The target was a VRR-NUC domain-containing protein from Bacillota.

Target sequence: MAARSKKPKAATPKESEIRAQVKEFLQWQGWFVFYHLQGLGSYPGLPDMQAVKDGRTIYIEIKRPGGRQSPKQKKFQQDLEVAGGIYILARNIDILKSLI

Starting minibinder sequence: MEEISQDIYDDLRSAKMIARFKGDTEAEDELARRVDAFSDLGPGIDLASLEAFRARLTASDRVMRYLPGIEPLFDEMEDLLAAQ

Predicted structure:
Amino acid sequence: MAARSKKPKAATPKESEIRAQVKEFLQWQGWFVFYHLQGLGSYPGLPDMQAVKDGRTIYIEIKRPGGRQSPKQKKFQQDLEVAGGIYILARNIDILKSLI
Amino acid sequence: MEEISQDIYDDLRSAKMIARFKGDTEAEDELARRVDAFSDLGPGIDLASLEAFRARLTASDRVMRYLPGIEPLFDEMEDLLAAQ
């Protein structure tokens, strides 16, 4: 029964769903993953999560498609990258598959 | 338009960081140049400029290994620009 055709454009997932998928994907690959909470006293622009494996750390900012970084997030990313750190923006797990 | 452009830019920057993580210095350096080139196209990008950028990017297997999922974004952006 093909009463309704689906458009090629998929529904936009919620940010929370993307976050969970990314965390689960990295955990399956052996990463120690934890979320950062924003609040009084947190470092400005801190990304959503941090992942550690084999003594190496990456920082991951989750965005919905078309989502934008705040000025504080852009500044954090710039400072981190200048210091030699790894900052990744992820809309889904695809970009992270290259970590394997 | 602005949303898709942002997604492409973000993927290029993230691919650069993954190349850095993997120690792939040549891919990291090439991706850094692609990030700057994409940013230089600016808000008034036309279809021909986007297609030229895409062609140069996709001709490099070195960088494309870090960009799974980017071609549908180019497809969508090109469709939007062609509709103008």
């Amino acid at each position: 029964m093909a009463a309704r055709s689906k458009k090629p454009k998929a529904a936009t997932p919620k940010e929370s769903e993307i976050r969970a998928q990314v965390k689960e994907f990295l955990q399956w690959q052996g990463w120690f993953v934890f979320y950062h909470l924003q609040g009084l006293g947190s470092y400005p622009g801190l990304p959503d999560m941090q992942a550690v494996k084999d003594g190496r750390t990456i920082y991951i900012e989750i965005k919905r498609p078309g989502g934008r970084q705040s000025p504080k997030q852009k500044k954090f990313q710039q400072d981190l990258e200048v210091a030699g750190g790894i900052y990744i923006l992820a809309r889904n797990i695809d970009i992270l598959k290259s970590l394997i | 338009m602005e949303e898709i452009s942002q997604d492409i830019y973000d993927d290029l920057r993230s691919a650069k960081m993954i190349a850095r993580f993997k120690g792939d210095t040549e891919a990291e350096d090439e991706l850094a140049r692609r990030v700057d080139a994409f940013s230089d196209l600016g808000p008034g990008i036309d279809l021909a400029s986007l297609e030229a950028f895409r062609a140069r990017l996709t001709a490099s297997d070195r960088v494309m290994r870090y960009l799974p999922g980017i071609e549908p974004l180019f497809d969508e952006m090109e469709d939007l620009l062609a509709a103008q």

All the structures and binding effects here were computed from modelled interfaces, and none was measured.

We began with a binder changed by A15N+R20K, and what followed for predicted binding was a large impairment. Both positions lay on the binder's first helix. A15 had only grazed the target's I95, and asparagine now pressed a polar amide against that hydrocarbon. At position 20, lysine still lay against the target's I86 but lacked arginine's hydrogen bond to the backbone of target E81. Either could have been costly, and the starting design remained the best so far.

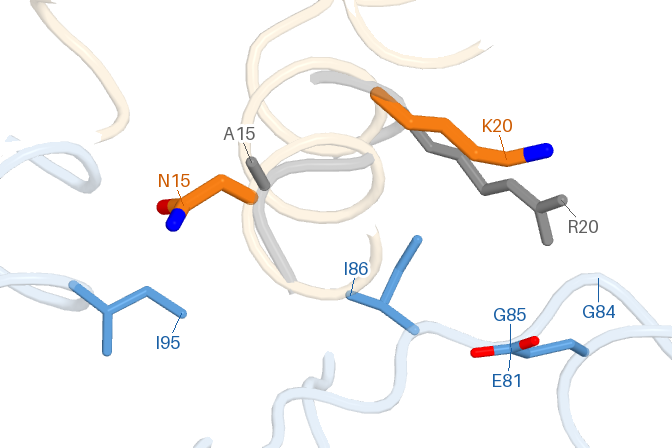
Binder substitutions R20K and A15N near target E81, I86 and I95, with old side chains in gray, new ones in orange and target residues in blue. The close-ups each come from a single predicted structure, whose polar contacts are dashed; a bond that most other predictions lack is treated as absent in the text.

For the binder in complex with the target, the A15W+K22Q variant was predicted to reduce affinity. Tryptophan reached the target's I95 and S98, but the binder's S14 and F21 gave up some of their packing, as though the big ring had nudged the helix. Meanwhile, glutamine kept K22's hydrogen bond to the backbone of target S98 while losing its hold on I100 and L99. We could not divide the blame, and neither substitution was kept.

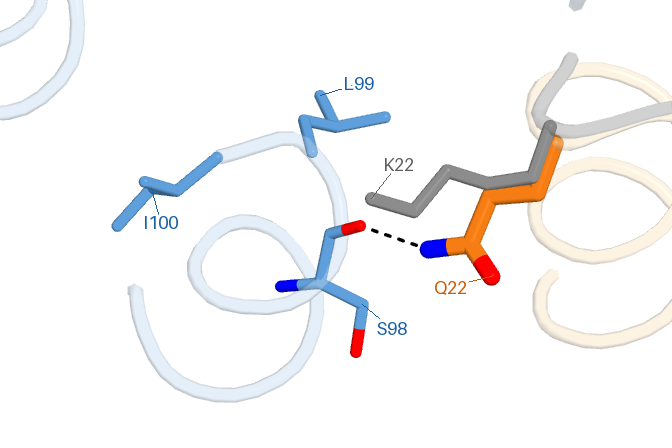
Binder substitution K22Q beside target S98, L99 and I100.

Where I18V+R20H was made, the binder's predicted affinity slipped a long way. Valine touched the same target residues as isoleucine, namely I88, I95, S98 and L99, though with one carbon fewer it may have filled that largely hydrophobic patch less well. Histidine, like lysine before it, stayed on the target's I86 without bonding to the E81 backbone. Both explanations were plausible, and the pair was dropped.

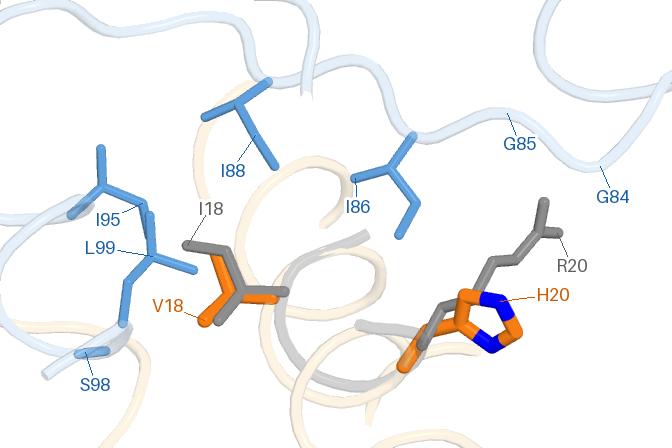
Binder substitutions I18V and R20H, with target I86, I88, I95, S98 and L99.

With E3M, the modelled interface was likely on a par with that of the best design so far. Near the start of the first helix, methionine rested against the target's G66 just as glutamate had. Glycine offers no side chain to pair with, which may be why the charge mattered so little. We stayed with the starting design.

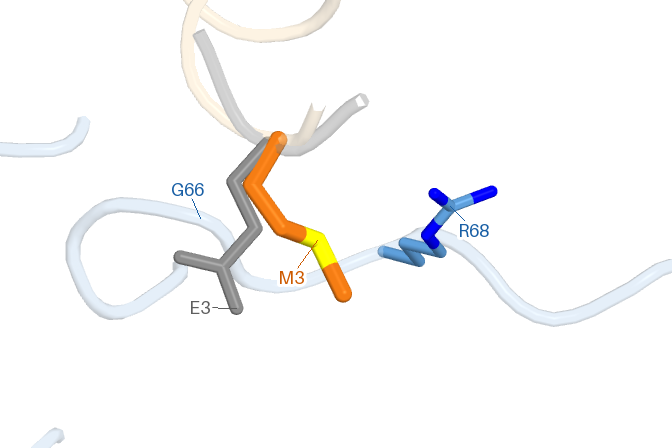
Binder substitution E3M near target G66 and R68.

The predicted outcome of R13K+K16E for engagement of the target was a loss. The binder's R13 had hydrogen-bonded to the target's Q69 and Q77, whereas lysine formed a salt bridge with target E81. Position 16 had only brushed E81, and as glutamate it made no lasting contact. A negative charge near that acidic residue might have been unwelcome, and the binder's R20 also lost its bond to the E81 backbone. The new salt bridge evidently did not compensate, and the pair was set aside.

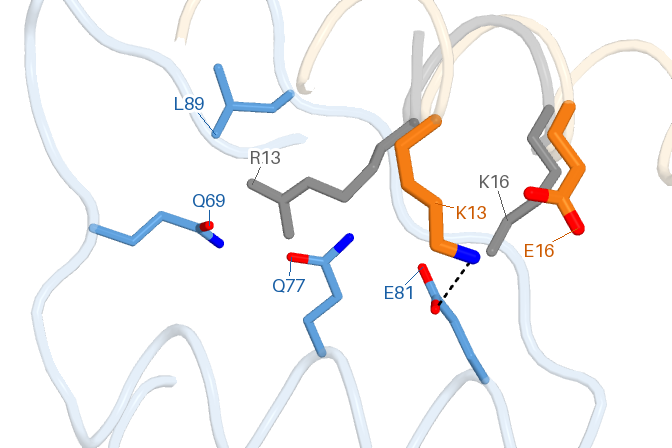
Binder substitutions R13K and K16E, with target Q69, Q77, E81 and L89.

Provided D7E was present, the binder's hold on the target was predicted to tighten. Glutamate kept aspartate's hydrogen bond to the backbone of target G66 and its contact with R91, while letting go of P65. Along the helix, the salt bridge to target R91 passed from the binder's D11 to D10, and binder R13 exchanged target Q77 for a salt bridge with E81. Perhaps the extra methylene let the backbone bond form with the helix more comfortably seated. D7E was carried forward as the best design so far.

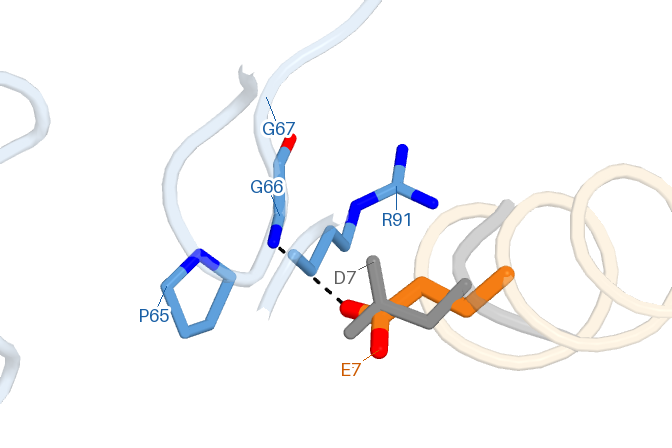
Binder substitution D7E beside target P65, G66, G67 and R91.

That binder was then changed by S14K, and what followed for predicted binding was a severe impairment. Serine had nestled against the target's I88 and I95 and hydrogen-bonded to the backbone of L89. With lysine, the complex could not be modelled reliably, so there were no new contacts to read. A long, charged side chain probably could not fit where a small hydroxyl had approached the target's strand so closely. Serine stayed.

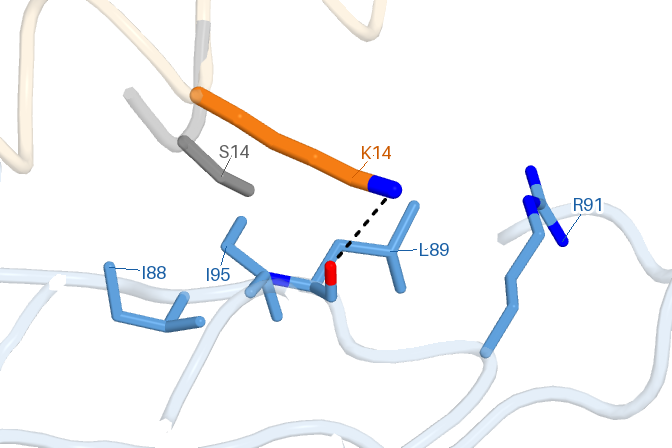
Binder substitution S14K, with target I88, L89, R91 and I95.

In complex with the target, the R20L+E76A variant was expected to have lower affinity. Leucine preserved the contact with target I86, but its side chain could not hydrogen-bond to the E81 backbone. Position 76, on the binder's fifth helix, stayed clear of the target in both forms. Suspicion therefore fell on losing the arginine, although an indirect effect of E76A could not be excluded. Neither was retained.

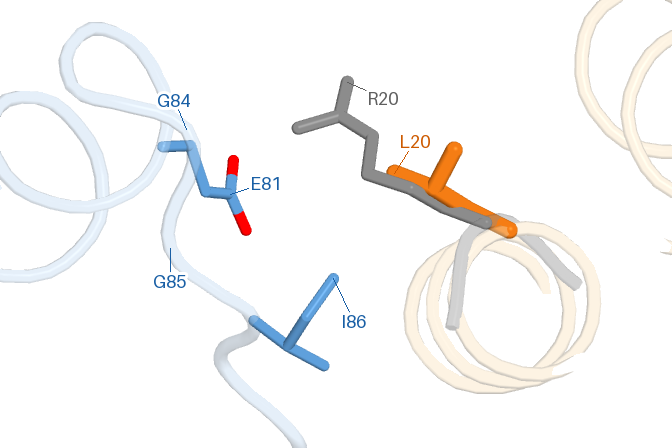
Binder substitution R20L near target E81, G84, G85 and I86.

Where A83L was made, predicted affinity was essentially preserved. This position, at the end of the binder's fifth helix, had no persistent contact with the target as alanine or as leucine. The added hydrophobic surface apparently had nothing to bind, and the best design so far still carried only D7E.

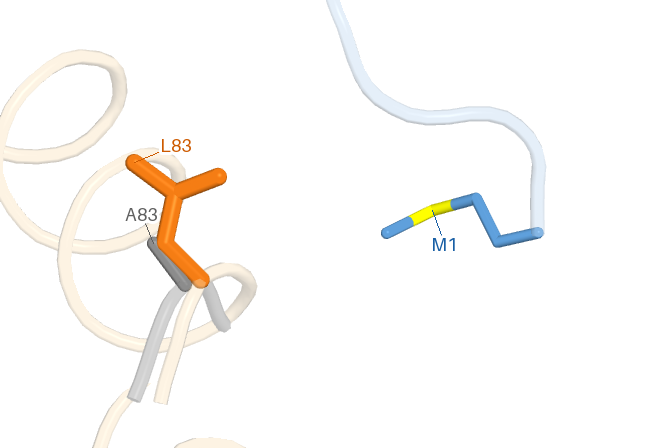
Binder substitution A83L, with target M1.

For D10F, the modelled interface was likely worse than that of the best design so far. Aspartate had touched the target's L89 and formed a salt bridge with R91. Phenylalanine kept L89 and reached target K63 and Q69, while the binder's D11 took over the salt bridge. The ring thus touched more of the target, but these polar surroundings seemed to suit a carboxylate better. We kept D10.

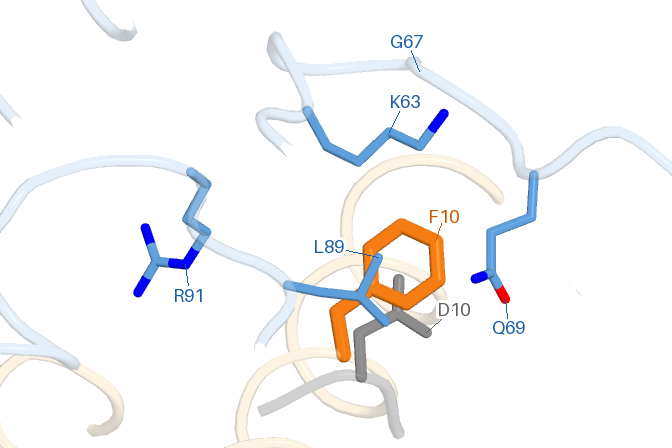
Binder substitution D10F among target K63, Q69, L89 and R91.

The outcome of E2K for engagement of the target was, by prediction, no real change. Glutamate and lysine alike only skimmed the target's R68. You might expect a charge reversal beside an arginine to hurt, but this tip of the helix was probably too loosely engaged for it to matter. The substitution was not adopted.

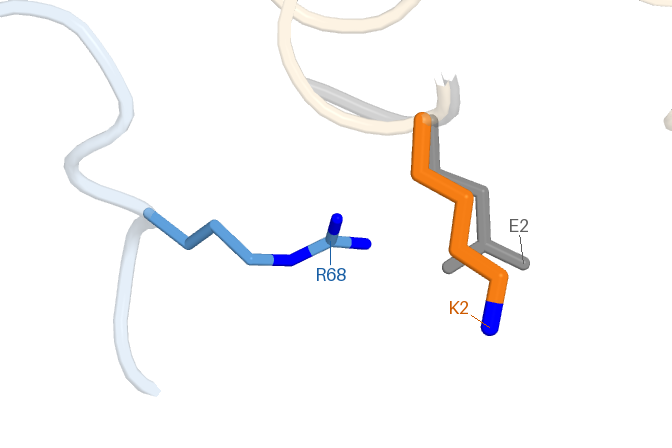
Binder substitution E2K beside target R68.

With E3K+R13S present, the binder's grip on the target was predicted to hold. Lysine at position 3 lay against target G66, as glutamate had. Serine at position 13 gave up the salt bridge to target E81 and made only glancing contact there and at Q77, while the binder's E7 gained a salt bridge with target R91. Either R13 was dispensable or the changes offset one another. The best design so far was unchanged.

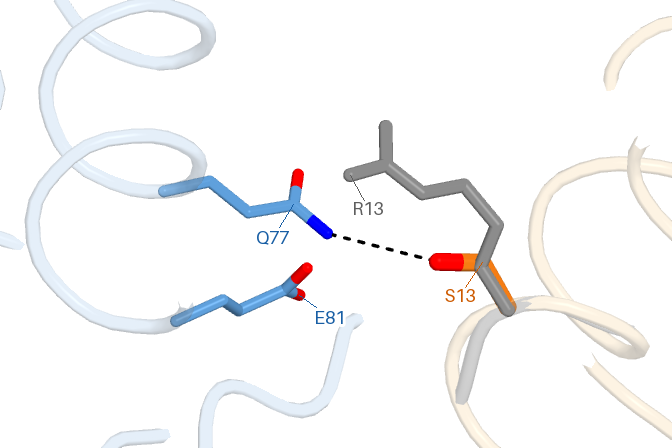
Binder substitution R13S near target Q77 and E81.

The binder was next changed by D11F, and what followed for predicted binding was an enhancement. In the D7E design, D11 no longer paired with target R91 and only grazed I95. Phenylalanine settled against D94 and I95 on a target helix, and the binder's loop residue P68 came into contact with target S98. The ring probably helped by covering hydrophobic surface, and by removing a negative charge near the acidic D94. D7E+D11F became the best design so far.

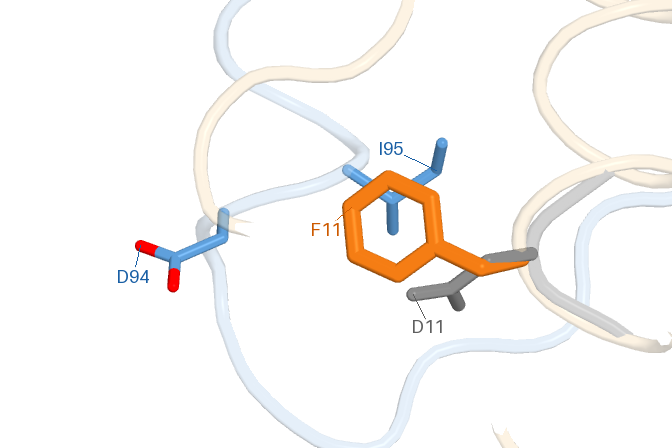
Binder substitution D11F beside target D94 and I95.

For that complex, the A15I variant was computed to reduce affinity. Isoleucine turned alanine's light touch on target I95 into fuller packing, but the binder's F11, one helical turn away, lost contact with target D94. Asparagine and tryptophan had also appeared here in poorer variants, and this substitution stood alone. The likely lesson was that larger side chains at position 15 crowded their neighbours, even when hydrophobic. Alanine stayed.

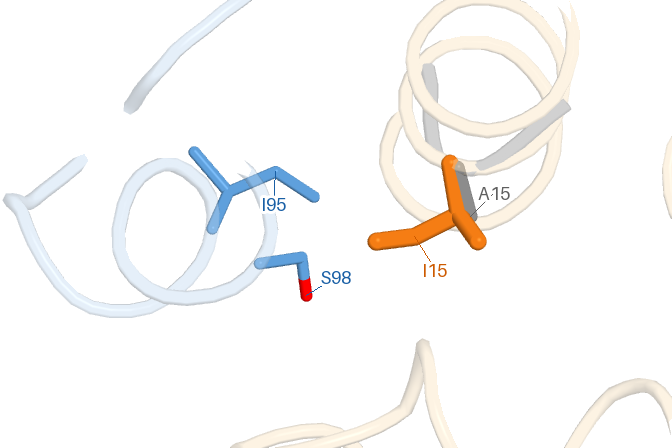
Binder substitution A15I near target I95 and S98.

Where E2R+Y66L was made, the expected affinity was about the same. Arginine at position 2 remained at the fringe of target R68. On the binder's fourth helix, leucine brushed the target's I95 and S98 as lightly as tyrosine had. The binder's K22 lost its bond to the backbone of target I100, with no evident net cost. Both substituted positions looked peripheral, and neither change was kept.

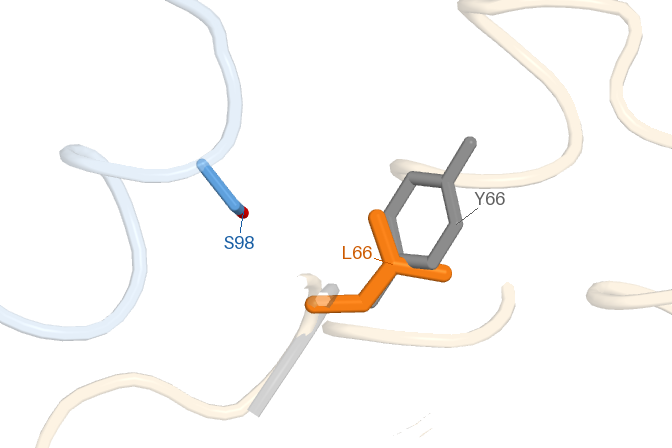
Binder substitution Y66L near target S98.

With M17F, the modelled interface was likely far worse than that of the best design so far. Phenylalanine touched the target's E81 and I86, just as methionine had, so the contacts did not explain the drop. One possibility was that a rigid, bulky ring fitted badly where a slender, flexible chain had lain. Methionine was retained.

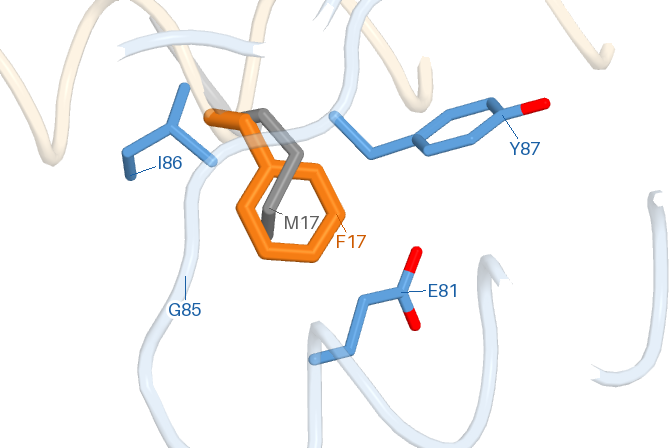
Binder substitution M17F, with target E81, G85, I86 and Y87.

The predicted outcome of M17V+K22F for engagement of the target was a heavy loss. No trustworthy arrangement of the complex emerged. Short, branched valine might have failed to follow methionine's path to target E81 and I86. Phenylalanine's side chain, for its part, could not reproduce K22's hydrogen bonds to the backbone of target S98 and I100. We could not tell which mattered more, and both were discarded.

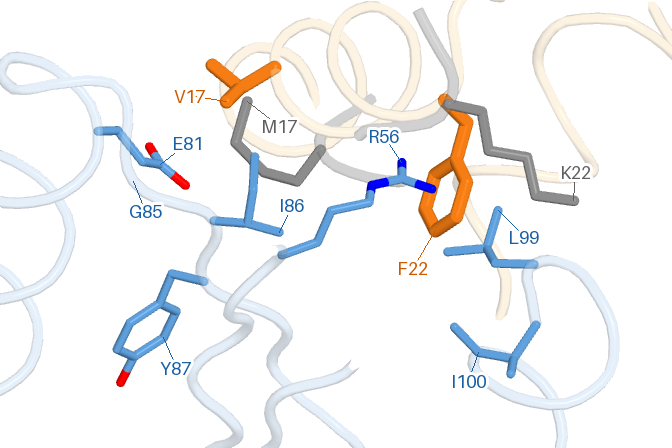
Binder substitutions K22F and M17V, with target E81, I86, Y87, L99 and I100.

Provided M17Q+L41A was present, the binder's hold on the target was expected to tighten. Glutamine kept methionine's contacts with target E81 and I86, added packing against Y87, and hydrogen-bonded to the Y87 backbone. Unlike phenylalanine or valine, it offered an unbranched stem with a polar tip, which seemed to suit this strand. Position 41, on the binder's second helix, was out of contact before and after. Glutamine was thus the likelier cause, though it was never tested alone, and both substitutions were carried forward.

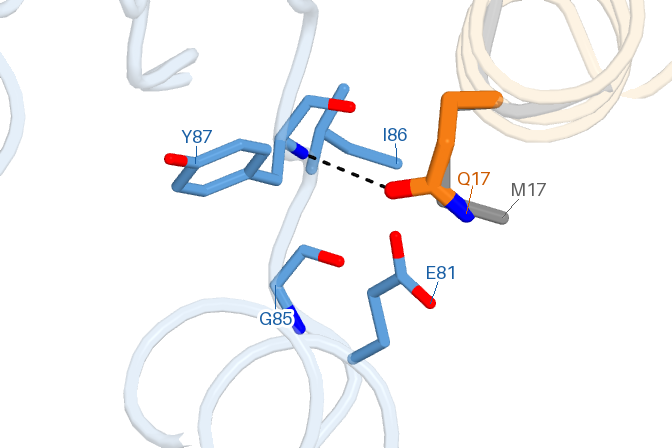
Binder substitution M17Q, with target E81, G85, I86 and Y87.

That made D7E+D11F+M17Q+L41A the best design overall, with a confidently modelled interface and predicted binding far better than at the start.

Final sequence: MEEISQEIYDFLRSAKQIARFKGDTEAEDELARRVDAFSDAGPGIDLASLEAFRARLTASDRVMRYLPGIEPLFDEMEDLLAAQ

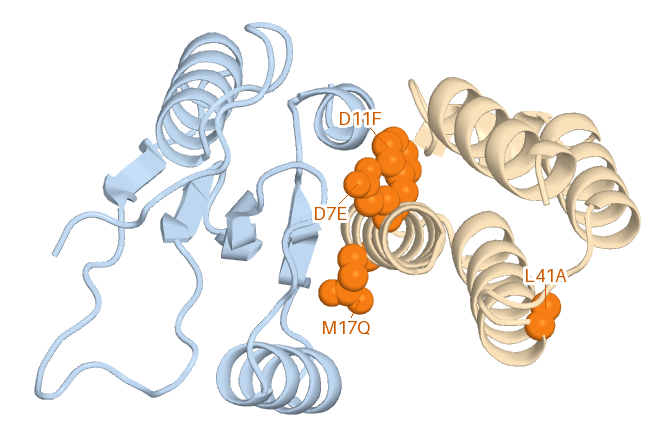
The whole final complex, with the target in pale blue, the binder in pale orange and side chains that differ from the start as orange spheres.

So what did this target want from a binder? The predictions favored one helix combining hydrophobic packing with hydrogen bonds to the target's backbone. Binder F11 covered target D94 and I95, and binder I18 lay against I88, I95, S98 and L99. The binder's F21, never varied, rested among target W31, R56, I58, I86 and L99.

For the backbone bonds, the predictions favored glutamate at binder position 7 for target G66, a small serine at 14 for L89, and a flexible glutamine at 17 for Y87. They also favored aspartate at 10, opposite target R91, and a small alanine at 15. R20 and K22 looked worth keeping, with the caution that they were only replaced alongside other substitutions, and that R20's backbone bond was absent from the final model. Binder positions 2, 3, 66 and 83 appeared tolerant.

What the predictions disfavored was a long, charged side chain at 14, extra bulk at 15, and an aromatic ring at 10 or 17. Phenylalanine was favored at position 11, where it probably relieved a poorly placed charge and covered hydrophobic surface, but simply touching more of the target was not enough.